Biochemist: What is the starting design, and how does it sit?

The target is the ribosomal silencing factor RsfS from a Chloroflexota bacterium: MERPRRVKSPRKLPRKAEPQGILDFAHLAIDAVESKKGSAIVLLDVRNLSMFTDYFLICSGESERQIKAIAGGVQEALDTGGLRRLGHEGSAESGWVLLDYGDLMVHIFAPEQRDYYDLEELWKEAPRVVTIQ

The starting nanobody, numbered sequentially rather than by an antibody scheme, is: QVKLEESGGGLVQAGGSLRLSCAASGSINSGYVMGWFRQAPGKEREFVADINLLKNSTYYADSVKGRFTIYRDNYKNTVYLQMNSLKPEDTAVYYCNALNLLSMLNYWGQGTQVTVSS

Computed backbone of the complex, before any changes:
């Protein structure tokens, strides 16, 4: 079973992809998560804490099938919106999928895996831009 | 940067035990998950166990629960995999992995062979 890992090293240089309002893309992703009945949605602003990305979107799916549906929905929504995906890591079977969009990282967890990795505690100093459910 | 050096592999009879070690060079901090994967001949690499350094909590693949124990030594920056009640199906190259949860970048060791004879 796979564990998510980033395919490419982040750069410390200014990012060249400058989508106006990465938050607009984050909200597209949130809408997609909700449309697939994903839950416990948190958007963390890590711009002042990380040199590797700007936002973490964290959400839960209750089954492998739902996790796959959420991942597919987010990918379709962001692709249609014009945000290029840099990576798709992990698996629904492992209970953790990472969709890497550079400035936005989307984490889709089964509840047990979410509690285990506890990214929210690791990033407890990050402002929570969105919290749903 | 993190470099990982595995040791402790070898040949053991079924029912026996081995302890694998993974020494990390460089700074490892609470933002990492360290663990073990394995790859048997002709099979895909599979997860074995890891330890979340923030909480010191552990997670195991079902195939090894109750037989394998992962733990760390804070003084040596080293993670161990105690493998008990070994079976022939545990035969594989075992790889140490360190995942940085802040960057999602990870590092792999070169692997150590474990062979369990029947």
């Amino acid at each position: 079973m796979e564990r998510p890992r980033r395919v490419k090293s982040p750069r410390k240089l200014p990012r060249k992809a400058e989508p106006q309002g990465i938050l607009d893309f984050a909200h597209l992703a949130i809408d997609a998560v909700e449309s697939k009945k994903g839950s416990a949605i948190v958007l963390l602003d890590v711009r002042n804490l990380s040199m590797f990305t700007d936002y973490f979107l964290i959400c839960s799916g209750e089954s492998e099938r739902q996790i796959k549906a959420i991942a597919g929905g987010v990918q379709e929504a962001l692709d249609t919106g014009g945000l290029r995906r840099l990576g798709h890591e992990g698996s629904a079977e492992s209970g953790w999928v990472l969709l890497d969009y550079g400035d936005l990282m989307v984490h889709i967890f089964a509840p047990e895996q979410r509690d285990y990795y506890d990214l929210e505690e690791l990033w407890k100093e990050a402002p929570r831009v969105v919290t749903i459910q | 940067q993190v470099k990982l050096e595995e040791s402790g592999g070898g040949l053991v009879q079924a029912g026996g035990s081995l302890r694998l070690s993974c020494a990390a060079s460089g700074s490892i901090n609470s933002g990492y998950v360290m663990g073990w994967f394995r790859q048997a001949p002709g099979k895909e690499r599979e997860f074995v166990a890891d330890i979340n350094l923030l909480k010191n909590s552990t997670y195991y693949a079902d195939s090894v629960k109750g037989r394998f124990t992962i733990y760390r030594d804070n003084y040596k920056n080293t993670v161990y995999l105690q493998m008990n009640s070994l079976k022939p199906e545990d035969t594989a190259v075992y790889y140490c992995n360190a995942l940085n949860l802040l960057s999602m970048l990870n590092y792999w060791g070169q692997g150590t062979q474990v062979t369990v004879s029947s």

Structural biologist: Every structure and binding outcome here is predicted, and none is measured. The binder's CDR2 lies along target Tyr116, Tyr117 and Asp118. Its CDR3 covers a hydrophobic patch including target Trp96, Leu119 and Leu122, and meets the arginine-rich N-terminus.

Biochemist: What does Asn52Tyr do? This CDR2 asparagine hydrogen-bonds to the backbone of target Tyr116 and Tyr117.

Structural biologist: It is a predicted loss. Tyrosine touches both residues but keeps only the bond to Tyr117, perhaps fitting less well. Asn52 stays.

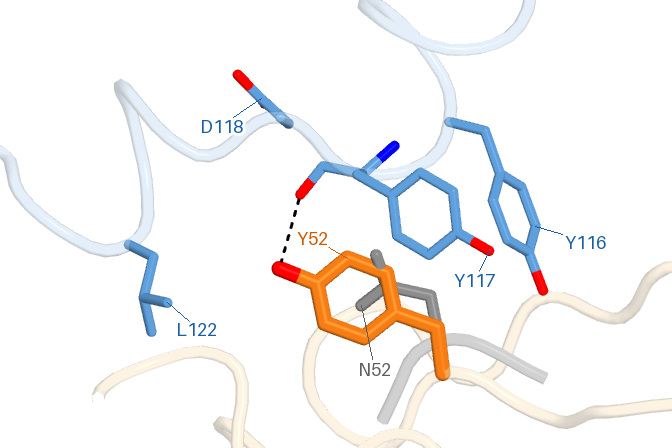
Asn52Tyr near target Tyr116 and Tyr117, with the old side chain gray, the new one orange and target residues blue. Here and below, any dashes link polar atoms that lie close in one sampled model; the text follows the consensus of the predictions, so the two can differ.

Biochemist: Next come Leu54Arg and Tyr59Gln in CDR2. Leu54 rests against target Glu121 and Leu122; Tyr59 touches target Arg3 and Tyr116 and hydrogen-bonds to Gln113.

Structural biologist: Predicted affinity rises, making this the running best. Arg54 retains the leucine's contacts and adds backbone hydrogen bonds and a salt bridge to target Asp118, while Gln59 hydrogen-bonds to target Tyr117. A positive charge plausibly suits this acidic stretch, though either change could be responsible.

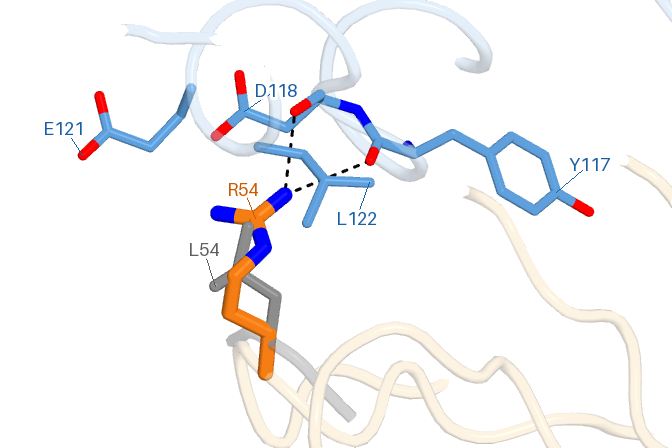
Leu54Arg beside target Tyr117, Asp118, Glu121 and Leu122.

Biochemist: And Leu102Tyr, where CDR3 leans on target Leu122 and Trp123?

Structural biologist: The modelled interface improves, so Tyr102 joins the running best. Its partners are unchanged; the broader ring may simply cover them better.

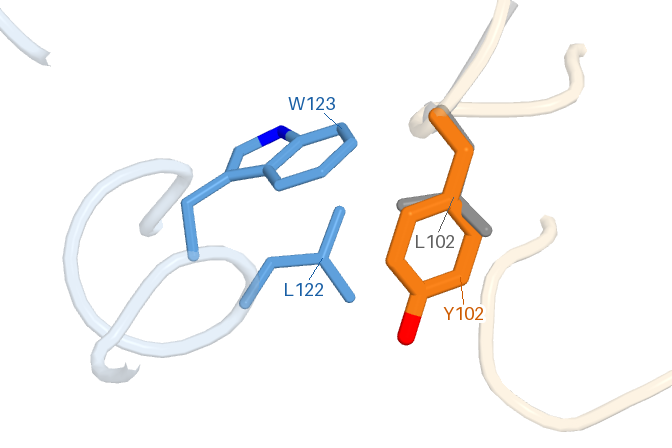
Leu102Tyr with target Leu122 and Trp123.

Biochemist: What about Arg54Lys with Gln59Phe? Arg54 pairs with target Asp118, and Gln59 hydrogen-bonds to target Tyr117.

Structural biologist: That is a large predicted loss, and both are dropped. Lys54 touches only target Leu122, while Phe59 lies against target Gln113 and Tyr116. Both positions lose their polar links, a likely cause even though lysine preserves the charge.

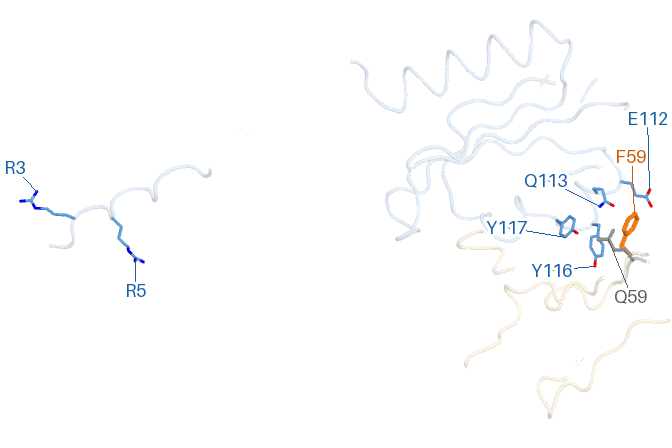
Gln59Phe near target Gln113, Tyr116 and Tyr117.

Biochemist: How do Lys55Trp and Ser57Phe fare in CDR2? Lys55 binds target Asp118 and the backbone of Asp115; Ser57 makes a backbone hydrogen bond with target Tyr116.

Structural biologist: They are predicted to impair binding severely. Phe57 keeps the serine's contacts, and Trp55 hydrogen-bonds to Asp118. But that aspartate loses its salt bridges to both Lys55 and Arg54, which switches to target Glu121. Lost charge pairing may matter, as may the added bulk.

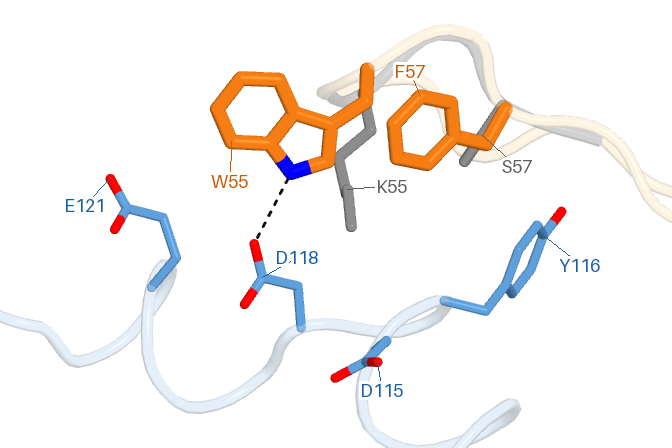
Lys55Trp and Ser57Phe with target Asp115, Tyr116, Asp118 and Glu121.

Biochemist: Then Asp50Leu, at a CDR2 residue hydrogen-bonded to target Tyr116?

Structural biologist: The modelled interface deteriorates sharply, and the binder cannot be placed reliably. Leucine is similar in size but has no polar side-chain atoms, suggesting that the carboxylate matters.

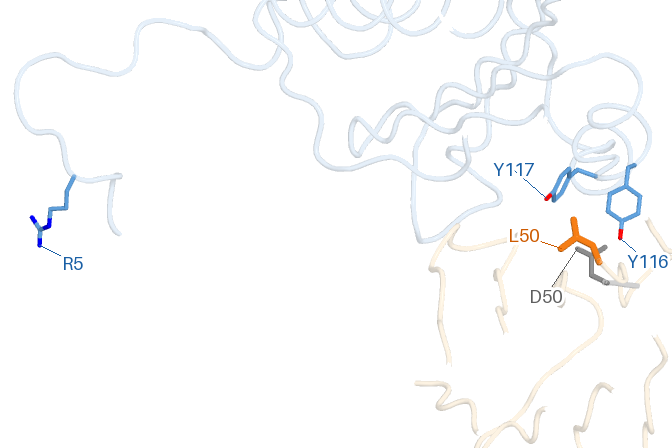
Asp50Leu near target Arg5, Tyr116 and Tyr117.

Biochemist: What does Asn52Tyr do in the present running best, where the asparagine hydrogen-bonds only to target Tyr116?

Structural biologist: Here it is predicted to be neutral, and Asn52 remains. Tyrosine keeps a backbone bond with Tyr116 and adds one to target Tyr117, while Arg54 loses its bond to the target backbone. Given the earlier loss, the effect seems to depend on the surrounding residues.

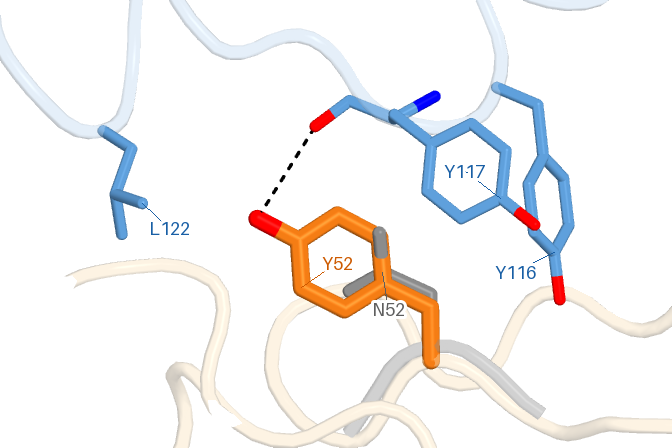
Asn52Tyr with target Tyr116, Tyr117 and Leu122.

Biochemist: And Gln59Phe with Asn97Glu? Gln59 bonds to target Tyr117, while Asn97 in CDR3 has no steady partner.

Structural biologist: Predicted affinity falls, so neither is kept. Glu97 forms a salt bridge with target Arg3, but Phe59 gives up the Tyr117 bond. Both variants carrying Phe59 do worse, which hints at a preference for glutamine, although neither isolates it.

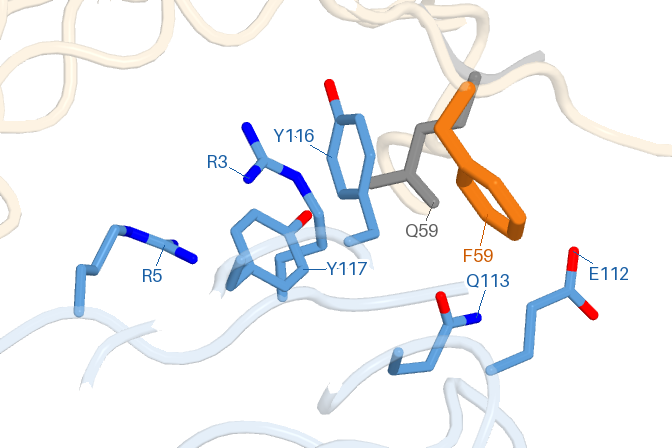
Gln59Phe near target Glu112, Tyr116 and Tyr117.

Biochemist: Asn106 in CDR3 touches target Arg5. What happens with Asn106Asp?

Structural biologist: It is a predicted gain and enters the running best. Aspartate keeps the contact and adds a salt bridge to Arg5, probably supplying a complementary charge with little alteration in shape.

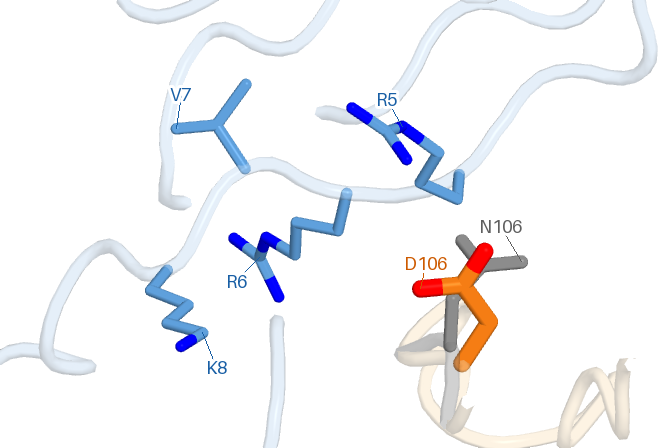
Asn106Asp beside target Arg5, Arg6, Val7 and Lys8.

Biochemist: What of Asp50Arg? The aspartate now pairs with target Arg3 and hydrogen-bonds to Tyr116 and Tyr117.

Structural biologist: It is predicted to be strongly deleterious, with no dependable binding arrangement. Arginine could repel Arg3, but uncharged leucine also fares badly, so losing the carboxylate is the simpler explanation.

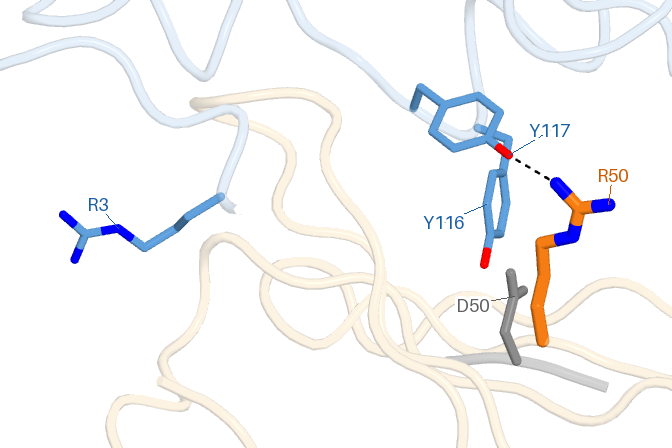
Asp50Arg near target Arg3, Tyr116 and Tyr117.

Biochemist: And Ser103Asp, where CDR3 meets target Phe52?

Structural biologist: Predicted affinity holds steady, and Ser103 stays. Aspartate still touches Phe52 and gains a backbone hydrogen bond with target Arg6, but no salt bridge, so its charge may go unused.

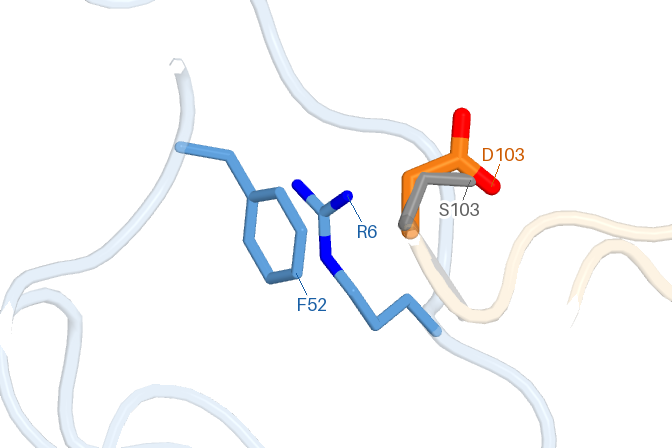
Ser103Asp with target Arg6 and Phe52.

Biochemist: How about Val33Phe with Asn52Trp? Val33 in CDR1 contacts target Tyr117, and Asn52 bonds to target Tyr116.

Structural biologist: The predicted loss is large, and no convincing complex emerges. The new rings may crowd the target's tyrosines, though neither can be blamed alone.

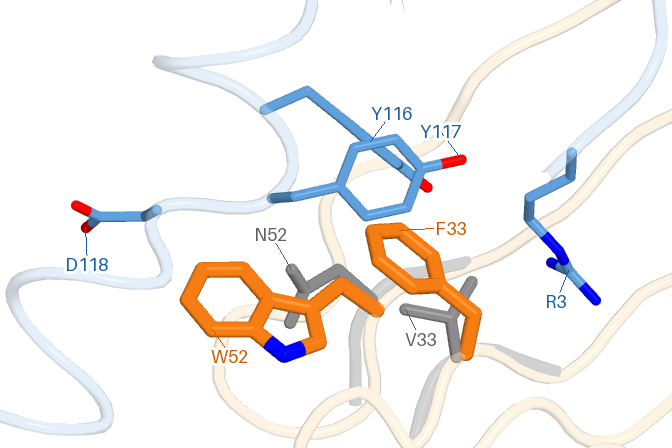
Val33Phe and Asn52Trp laid onto the earlier design's pose, near target Tyr116 and Tyr117.

Biochemist: Next are Leu99Phe and Leu101Phe in CDR3. Leu99 touches target Arg3, Arg5 and Trp96; Leu101 touches target Trp96, Tyr117, Leu119 and Leu122.

Structural biologist: The modelled interface deteriorates badly, and the binder shifts. Phe99 leaves the arginines, Phe101 leaves Leu122, and Asp50 loses its salt bridge to Arg3. Binder Asp106 also nears the like-charged target Glu89. Together the rings seem too bulky for this patch.

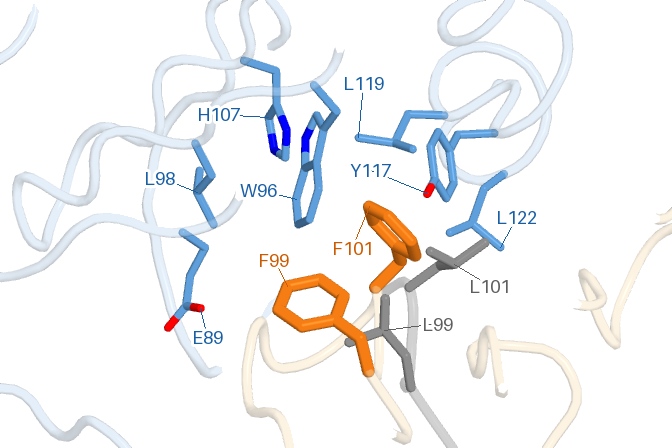
Leu99Phe and Leu101Phe near target Trp96, Tyr117, Leu119 and Leu122.

Biochemist: And Arg54His with Leu101Ile? Arg54 reaches target Asp118, Glu121 and Leu122, while Leu101 sits in that hydrophobic patch.

Structural biologist: The pair is predicted to impair binding and is dropped. His54 keeps a hydrogen bond to the Asp118 backbone but loses the salt bridge and the Glu121 contact. Ile101 no longer reaches target Tyr117. Either loss could account for it.

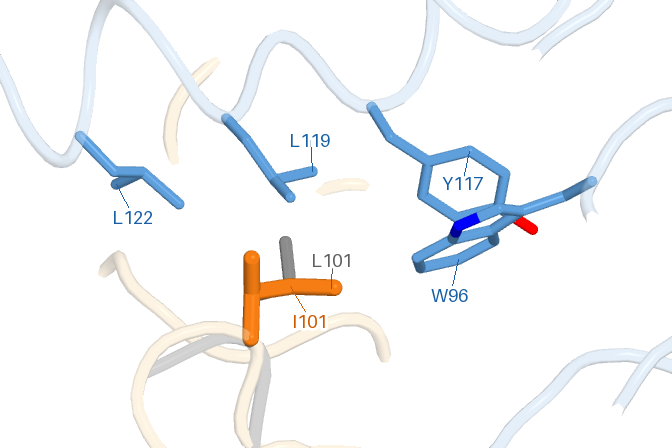
Leu101Ile with target Trp96, Tyr117, Leu119 and Leu122.

Biochemist: What about Ser57Thr, alongside target Tyr116?

Structural biologist: The modelled interface is essentially unchanged, so Ser57 remains. Threonine makes the same contacts, and a bond through the backbone presumably gains nothing from an extra methyl group.

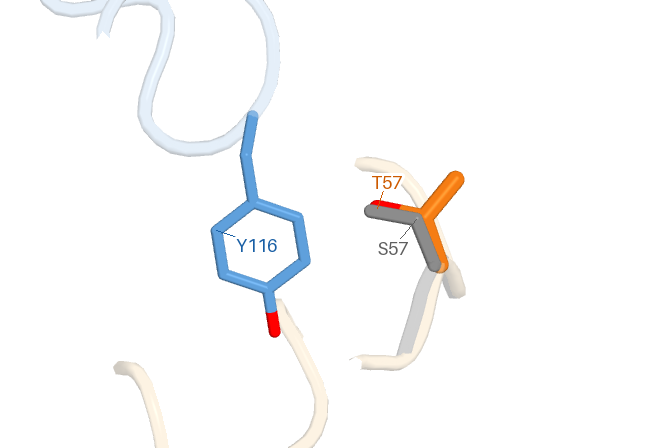
Ser57Thr beside target Tyr116.

Biochemist: Which design comes out best overall?

Structural biologist: The one carrying Leu54Arg, Tyr59Gln, Leu102Tyr and Asn106Asp. It is a large predicted gain over the start, with a confidently modelled interface: QVKLEESGGGLVQAGGSLRLSCAASGSINSGYVMGWFRQAPGKEREFVADINLRKNSTQYADSVKGRFTIYRDNYKNTVYLQMNSLKPEDTAVYYCNALNLYSMLDYWGQGTQVTVSS

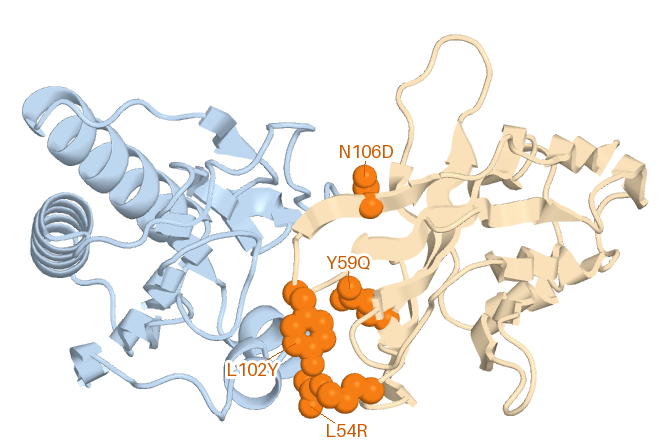
The final complex, with the target pale blue, the binder pale orange and side chains that differ from the start as orange spheres.

Biochemist: So what does this target want from a binder?

Structural biologist: The predictions favor matched charges around a closely fitted hydrophobic patch. On the binder, that means Asp50 against target Arg3, Tyr116 and Tyr117, and Asp106 against target Arg5. They also favor Arg54 and Lys55 at target Asp118 and Gln59 at target Tyr117, though that evidence comes from paired changes.

In CDR3, they favor leucines at 99 and 101 over target Trp96, and tyrosine at 102 against target Leu122 and Trp123. Binder Met104 makes extensive hydrophobic contacts but is never varied.

They argue against replacing Asp50, giving up the salt bridges to Asp118, or adding paired aromatic rings at binder positions 33 and 52, 55 and 57, or 99 and 101.